# Designing a minibinder for a PIN domain protein

How does a small protein hold on to a surface that is partly oily and partly charged? The site on this target, a PIN domain-containing protein from Bacillota, mixes hydrophobic side chains with lysines and an arginine. A binder has to cover the former while leaving the latter with water or polar partners.

Target sequence: MIYVVDTNVFSRSLNNLSLDVFGEDIYVPWSDGMNNGQIISVDEVYNELDNHWGASVAKNKRTKEGAWLHDHKSAFKNLTNEECKIVADIFKSKKFREGVKEKSLRNGTPEADAFLVAKAKIVSGIIVTDESNTKPNAEKIPNICVAFEVPYITKDDFYRVLKNISKGQAELDSVTVYRKLKCKENTA

Starting binder, 66 residues: NRLAASIAFHRMLTRFLKEYFAERDEEDDSPAEAEARRLYRELLDVDEEDVAEVSRIQDRIFELLN

A model of the two together, with the target as the first chain:
């Protein structure tokens, strides 16, 4: 199972869950997954996080959060040619393109939604996002996921997976974990 | 704030288009793809603070790419 993680999941986690306090329960299994290729993101997400957290500044000027992001840069992938074709298909839709732009203007970030969905589609991954689809008018990442048949879970679902792994009760590549996350999408 | 956010979004799309066109042989372009590539080259000379013009050109590129 491959998890493809949205910018807001990284940023809200780093803002709200101290690396020192939540290391064992959350950040150790997260780091392990990023190091073994089971938890990934896209290069555009790294660029957004770097702009805020300073992951690319000199080592002696990095915050803990910047250092953690820098140490996991290899998990932030470039798009393949096949994924780029899917991004073009997403942005061919004026509604999706304008919706992502409107979200970007509202949030003040460039928003890598199409890149994340395209990556997840090709690698058969699960999107991790802190967005909900309670409003039907948004070309938000859940709506793009539905249109392109890409499964997704919330940030809180992702934390539950990570905590269960830290307790020895689940693994990222577990069939049980996969079916549980997939069934959540189907029951919504 | 909104200007900076628009510029950042447009930079992301332009970076995508750079990678998209770099991975494709120009000899293999359809007429629509050739026009999209020409517009991408024009886009590189547009002032990024002219967000309406950047948006217009990017929209046209994506319409052509199918």
């Amino acid at each position: 199972m491959i998890y493809v993680v949205d910018t807001n999941v990284f940023s809200r986690s780093l803002n709200n869950l101290s690396l020192d306090v939540f290391g064992e329960d959350i950040y150790v299994p997260w780091s392990d997954g990023m190091n073994n290729g089971q938890i990934i993101s896209v290069d555009e997400v790294y660029n957004e996080l770097d702009n805020h957290w300073g992951a690319s500044v000199a080592k002696n000027k990095r915050t803990k959060e910047g250092a953690w992001l820098h140490d996991h840069k290899s998990a932030f992938k470039n798009l393949t040619n096949e994924e780029c074709k899917i991004v073009a298909d997403i942005f061919k839709s004026k509604k999706f393109r304008e919706g992502v732009k409107e979200k970007s203007l509202r949030n003040g970030t460039p928003e890598a939604d199409a890149f994340l969905v395209a990556k997840a589609k090709i690698v058969s991954g699960i999107i991790v996002t802190d967005e909900s689809n309670t409003k039907p008018n948004a070309e938000k990442i859940p709506n793009i996921c539905v249109a392109f048949e890409v499964p997704y879970i919330t940030k809180d679902d992702f934390y539950r997976v990570l905590k269960n792994i830290s307790k020895g009760q689940a693994e990222l590549d577990s069939v049980t974990v996969y079916r549980k996350l997939k069934c959540k999408e189907n029951t919504a | 704030n909104r200007l900076a956010a628009s510029i950042a979004f447009h930079r992301m799309l332009t970076r995508f288009l750079k990678e998209y066109f770099a991975e494709r042989d120009e000899e293999d372009d359809s007429p629509a793809e050739a026009e999209a590539r020409r517009l991408y080259r024009e886009l590189l000379d547009v002032d990024e603070e002219d967000v309406a013009e950047v948006s217009r050109i990017q929209d046209r590129i994506f319409e052509l790419l199918n």

The binder meets the target mainly through its first and third helices. Each trial edits the parent, meaning the best design so far. All structures and outcomes here are computed predictions, and real binding may differ.

## Along the first and third helices

What happens on changing binder serine 6 to arginine, in the first helix, where the serine only grazes target Lys101 and Leu105? Predicted affinity is about the same, and the parent stays. Arg6 rests against Leu105 but brings its positive charge near Lys101, so a gain and a penalty may cancel.

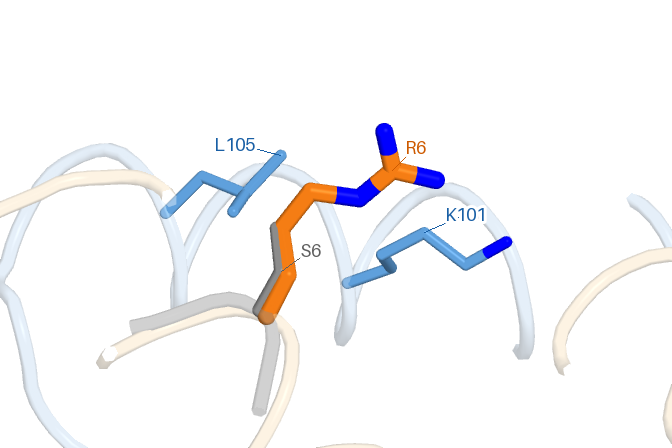
Serine 6 to arginine near Lys101 and Leu105, with the old side chain gray, the new one orange and target residues blue. Dashes in these pictures mark polar contacts in a single prediction; some don't hold up in repeat predictions, and the text doesn't count them.

How does the binder respond to histidine 10 to tyrosine, aspartate 59 to glutamate and phenylalanine 62 to isoleucine? His10 hydrogen-bonds to target Lys101, while on the third helix Asp59 forms a salt bridge with target Arg97, and Phe62 lies against target Phe91 and Arg97. This variant ranks worse, and the model cannot place it reliably. Altered polar geometry or the missing ring could be responsible, but the trial cannot separate them.

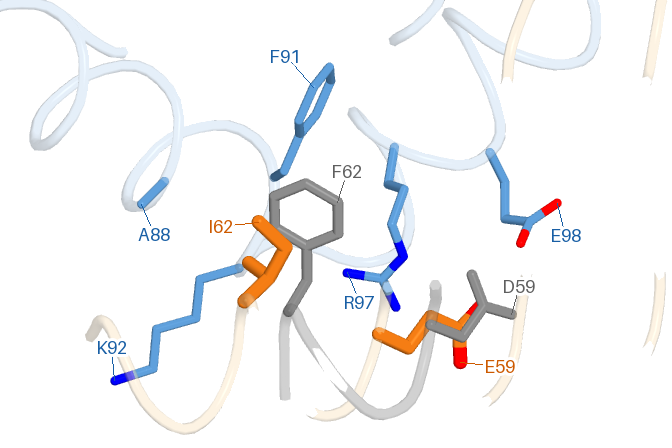
Phenylalanine 62 to isoleucine and aspartate 59 to glutamate, with target Phe91, Lys92 and Arg97.

What about phenylalanine 9 to aspartate, methionine 12 to valine and phenylalanine 16 to tyrosine? These first-helix residues cover, respectively, target Val100, Lys101 and Ser104; Pro110 and Phe115; and Cys84, Val87 and Phe115. The combination is expected to hurt, and its placement is uncertain. Together the edits make a hydrophobic face more polar and less full, a plausible cause.

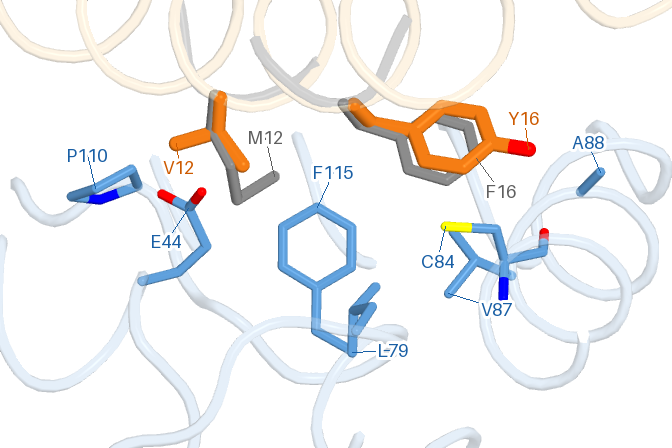
Phenylalanine 16 to tyrosine and methionine 12 to valine, overlaid on the parent's pose near target Val87, Pro110 and Phe115.

Where do arginine 2 to glycine, phenylalanine 9 to lysine and arginine 15 to tyrosine lead? Arg2 leans on target Leu105, Phe9 covers Val100 and its neighbors, and Arg15 pairs with target Glu44. Predicted affinity is lower, with no dependable binding geometry. Lys9 might be repelled by target Lys101, though removing the other two side chains could matter as much.

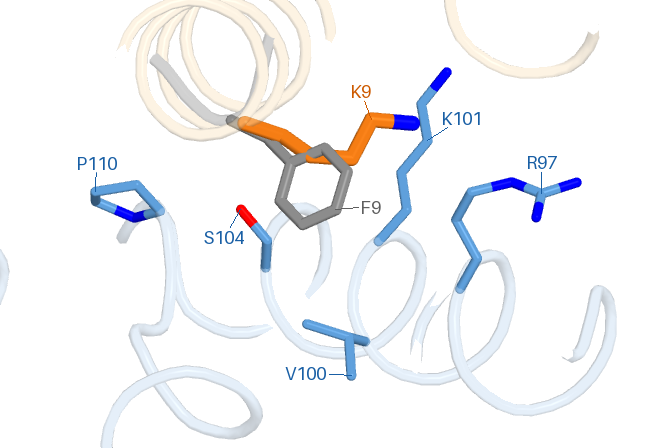
Phenylalanine 9 to lysine, overlaid on the parent's pose near target Val100, Lys101 and Ser104.

## Around target Cys84

Does anything follow from glutamate 19 to arginine, at a first-helix position with no lasting target contact? The variant is predicted to bind much more tightly and becomes the parent. Arg19 hydrogen-bonds to target Asn78 and the backbone of Leu79, and lies against Cys84. Arginine has reach and can donate hydrogen bonds, which probably suits this loop well enough to outweigh the loss of binder Arg15's salt bridge with Glu44.

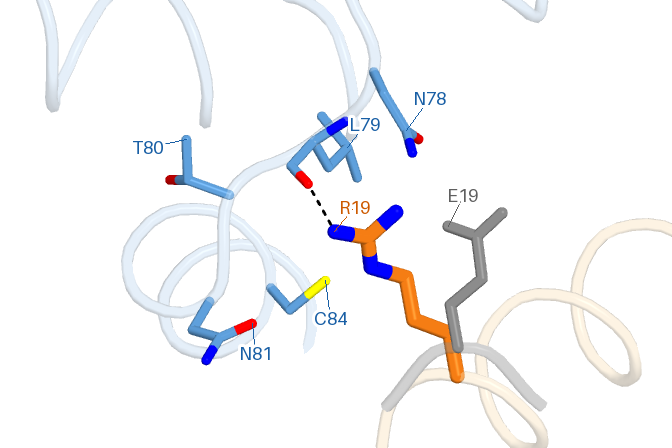
Glutamate 19 to arginine, with target Asn78, Leu79 and Cys84.

Next door, binder Tyr20 sits against target Ala88, so what comes of tyrosine 20 to glutamine? By the model, this design is far less likely to bind. Gln20 only brushes Cys84; elsewhere, binder Met12 gains target Phe91 and binder Phe9 loses Ser104. A flexible amide seems a poor substitute for a broad ring over Ala88.

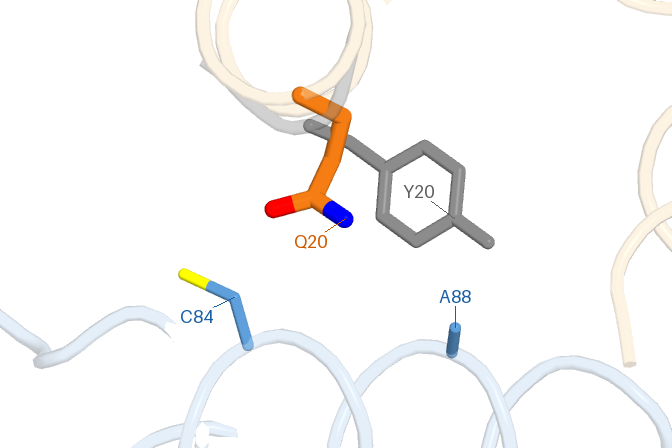
Tyrosine 20 to glutamine, with target Cys84 and Ala88.

## Near target Phe91 and Leu105

How do alanine 8 to phenylalanine, phenylalanine 62 to aspartate and leucine 65 to serine fare together? Ala8 meets target Pro110, Phe62 meets Phe91 and Arg97, and Leu65, late in the third helix, skims Lys92. They rank far worse, and the model finds no convincing arrangement. Crowding at Pro110 or lost hydrophobic cover on the third helix may contribute.

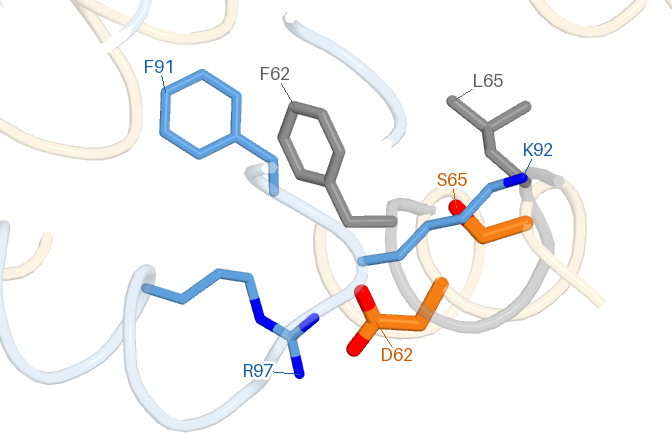
Phenylalanine 62 to aspartate and leucine 65 to serine, with target Phe91, Lys92 and Arg97.

What does serine 6 to proline do, given that the serine now just reaches target Leu105? It is expected to hurt, even though Pro6 makes fuller contact with Leu105. The contacts do not explain this. Proline lacks the backbone hydrogen that helices use, so it may disturb the helix in a way arginine did not.

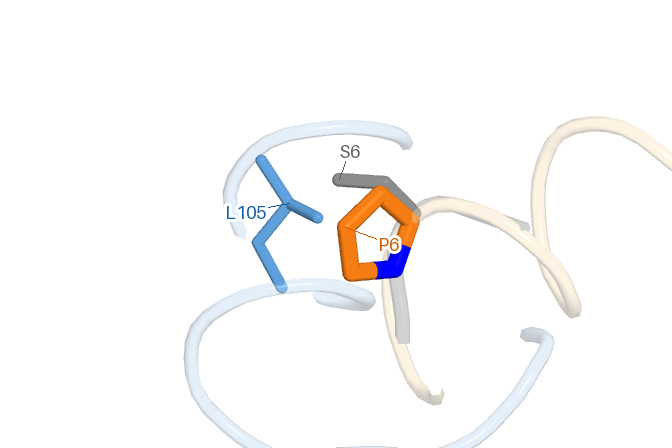
Serine 6 to proline, with target Leu105.

And alanine 5 to glutamine, leucine 13 to valine and asparagine 66 to arginine? In the first helix, Ala5 nestles against target Leu105 and Gly108, and Leu13 against Phe91, while the terminal Asn66 grazes Lys92. The model predicts weaker binding. Gln5 keeps Gly108 but loses Leu105, Val13 has no steady partner, and Arg66 still only grazes Lys92. The lost hydrophobic contacts are the likeliest cause, though no edit is isolated.

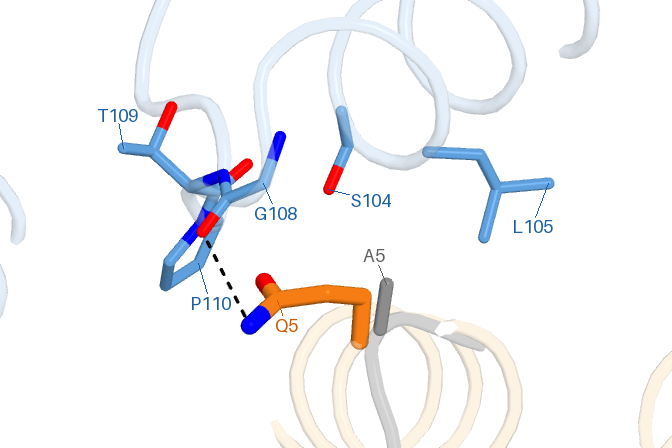
Alanine 5 to glutamine, with target Leu105, Gly108 and Pro110.

How much does one hydroxyl matter, as in phenylalanine 62 to tyrosine, where the ring meets target Phe91 and Arg97? Predicted affinity is much lower, and the complex has no well-defined pose. The spot may lack room for the hydroxyl, or a partner to hydrogen-bond with it.

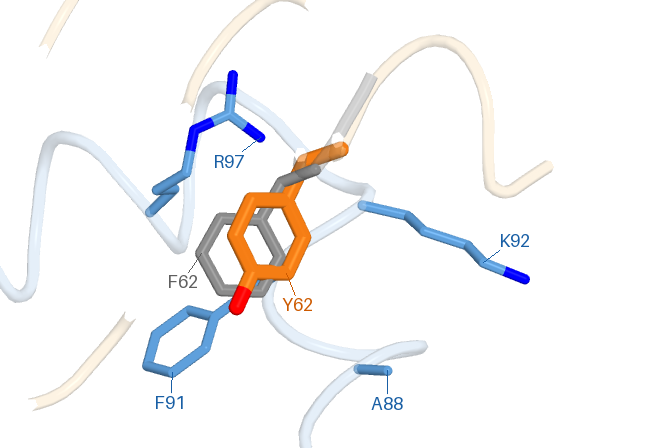
Phenylalanine 62 to tyrosine, with target Ala88, Phe91 and Arg97.

## The rim of the interface

What results from alanine 8 to glutamate, glutamate 23 to glutamine and asparagine 66 to glutamine? Ala8 touches target Pro110, Glu23 in the same helix touches Asn81, and Asn66 is in slight contact with Lys92. The set is expected to help, and all three edits enter the parent.

Gln23 keeps Asn81 and hydrogen-bonds to the backbone of target Leu79, while Glu8 only skims Pro110, and Gln66 skims Asp89 and Lys92. Binder Arg19 gains a salt bridge with Glu44 and Tyr20 reaches Cys84, but contacts with target Gly108 and Ser104 fade, as does binder Ser55's hydrogen bond to Lys101. An amide can donate a hydrogen bond where glutamate cannot, yet the credit belongs to the set.

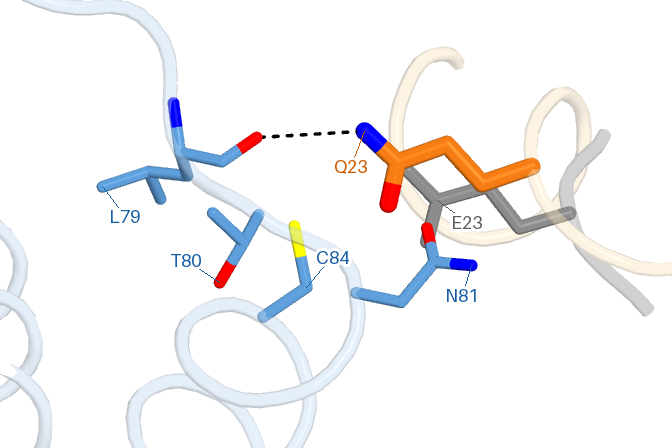
Glutamate 23 to glutamine, with target Leu79, Thr80 and Asn81.

Would arginine 2 to methionine make a difference, with the arginine now only brushing target Leu105? The ranking is essentially unchanged, so the parent stays. Met2 is just as loosely engaged, suggesting that this position contributes little. Elsewhere, binder Arg19 trades Glu44 for Leu79, and Tyr20 leaves Cys84.

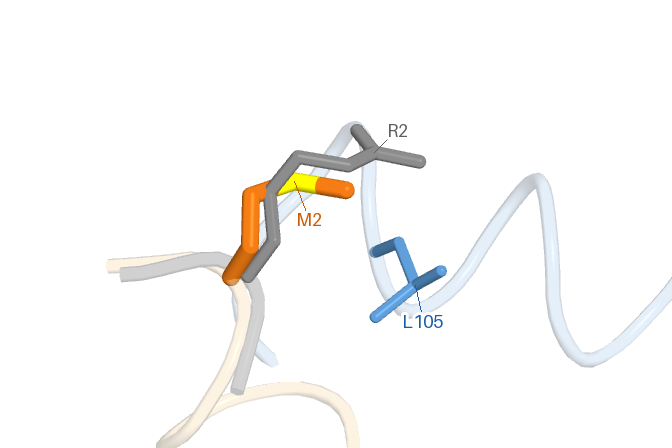
Arginine 2 to methionine, with target Leu105.

## The central face

What is the effect of leucine 13 to glutamine, where the leucine lies against target Phe91 and Arg97? The variant ranks worse. Gln13 retains only faint contact with them, and binder Tyr20 loses Cys84. Read alongside the earlier valine, this suggests that the position needs both reach and hydrophobic character.

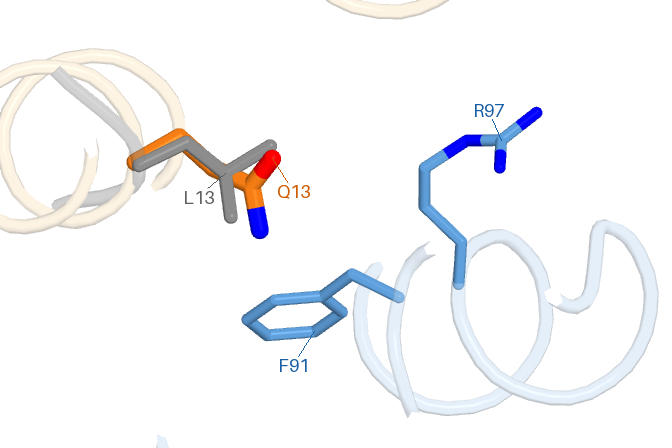
Leucine 13 to glutamine, with target Phe91 and Arg97.

Binder Phe16 spans target Cys84, Val87, Ala88 and Phe115, so how does phenylalanine 16 to methionine compare? The model sees no clear change in affinity, and the edit is not kept. Met16 holds only Val87 and Ala88. Elsewhere, binder Ala5 gains Gly108, His10 settles against Lys101 and Arg19 trades Glu44 for the Leu79 backbone, while Met12 loses Pro110 and Tyr20 loses Cys84. A ring appears dispensable here.

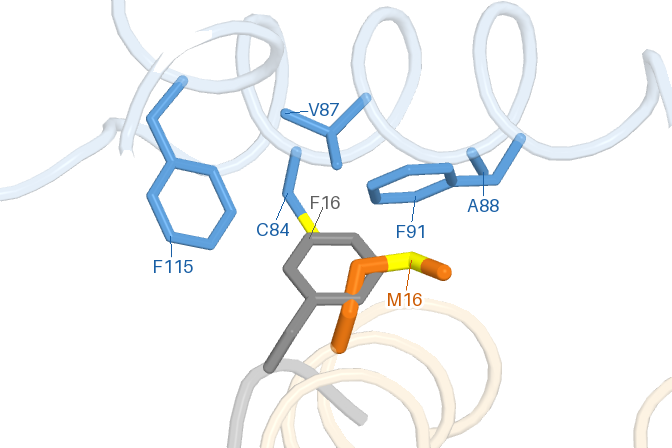
Phenylalanine 16 to methionine, with target Cys84, Val87, Ala88 and Phe115.

What happens with phenylalanine 9 to aspartate, arginine 24 to aspartate and glutamine 66 to phenylalanine? Phe9 covers target Val100 and Lys101, Arg24 sits in a loop without a steady target partner, and Gln66 grazes Asp89 and Lys92. This design is predicted to bind far more weakly, and its position is unresolved. Every variant that put a charge at position 9 has fallen behind, which casts suspicion on that change, although it never came alone.

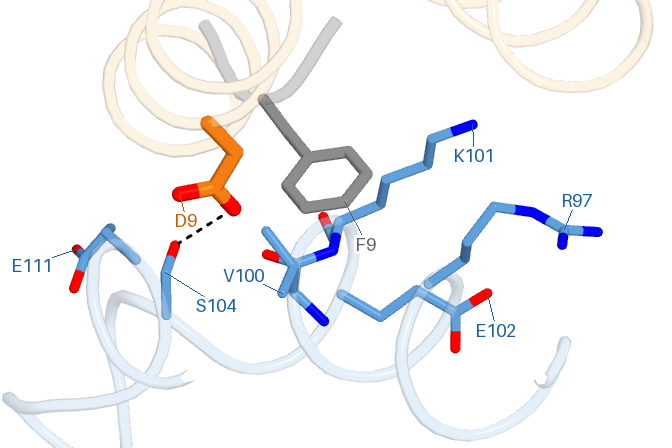
Phenylalanine 9 to aspartate, with target Arg97, Val100 and Lys101.

## Between target Cys84 and Arg97

What does phenylalanine 62 to aspartate do by itself, replacing the ring that meets target Phe91 and Arg97? It is expected to hurt badly, and no trustworthy pose emerges. Aspartate could in principle pair with Arg97, but that apparently cannot make up for uncovering Phe91.

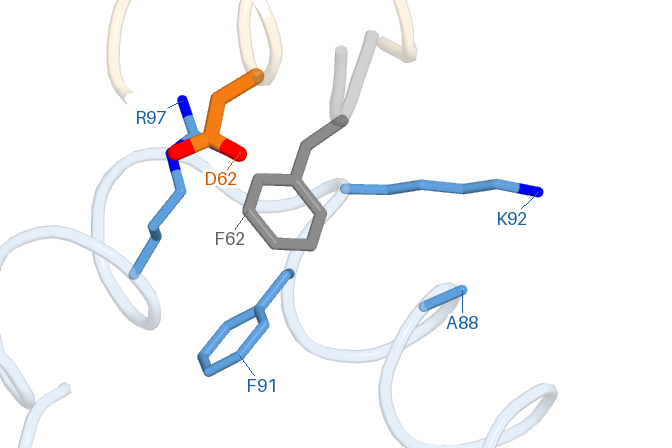
Phenylalanine 62 to aspartate, with target Phe91, Lys92 and Arg97.

And phenylalanine 16 to isoleucine, facing target Cys84, Val87, Ala88 and Phe115? Predicted affinity is much higher, and this variant becomes the parent. Ile16 keeps all of those partners. The shifts elsewhere match those seen with methionine, so they do not explain the gain. Perhaps a compact, branched side chain fits more snugly than a ring while covering what methionine missed.

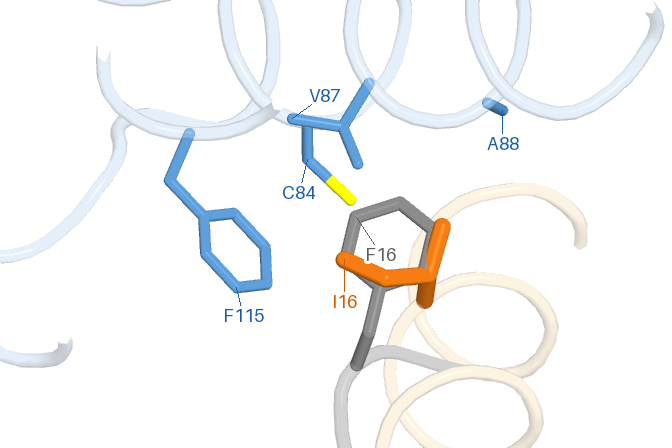
Phenylalanine 16 to isoleucine, with target Cys84, Val87, Ala88 and Phe115.

How does phenylalanine 62 to aspartate play out in this parent, where the ring touches target Phe91, Lys92 and Arg97? The variant ranks far worse, again without a reliable placement, and is dropped. The improvement at position 16 does not seem to relieve the need for this ring.

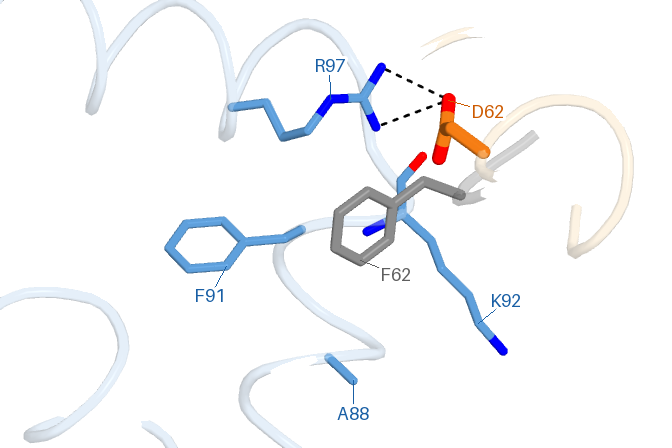
Phenylalanine 62 to aspartate, with target Ala88, Phe91, Lys92 and Arg97.

## What this target wants

The best design carries Glu8, Ile16, Arg19, Gln23 and Gln66. It ranks far better than the start, and the model is confident in its interface.

Final binder: NRLAASIEFHRMLTRILKRYFAQRDEEDDSPAEAEARRLYRELLDVDEEDVAEVSRIQDRIFELLQ

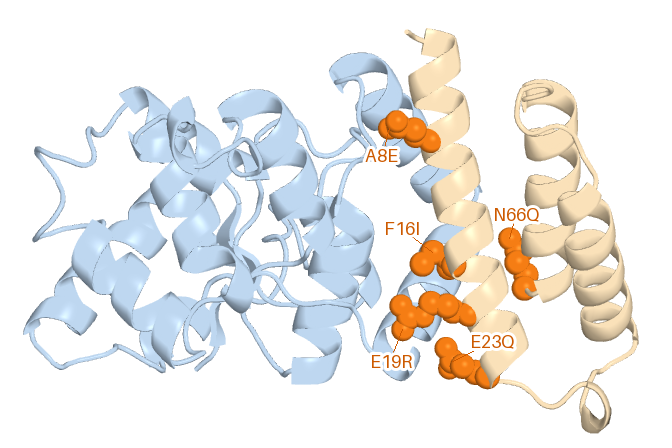
The whole final complex, with the target pale blue, the binder pale orange and side chains that differ from the start as orange spheres.

The predictions favor a hydrophobic stripe on the binder's first helix: isoleucine at 16 against target Cys84, Val87, Ala88 and Phe115, leucine at 13 against Phe91, and a ring such as tyrosine at 20 over Ala88. On the third helix, they strongly favor phenylalanine at 62 beside target Phe91 and Arg97. Binder Ala5, Phe9 and Met12 extend the stripe, though they were only edited in combinations.

At the edge, the model favors long hydrogen-bond donors. Binder Arg19, which ends up bonding to target Asn81 and the backbone of Leu79 and Thr80, has the clearest support. Gln23 at target Asn81 and Gln66 at Lys92 arrived together with Glu8, so their separate value is unknown. Binder His10 and Asp59 remain as polar partners for target Lys101 and Arg97.

The predictions argue against glutamine at binder positions 13 and 20, aspartate or even tyrosine at 62, proline at 6 and, less certainly, a charge at 9. They favor keeping the center hydrophobic and closely fitted, with polar groups where the target offers them a partner.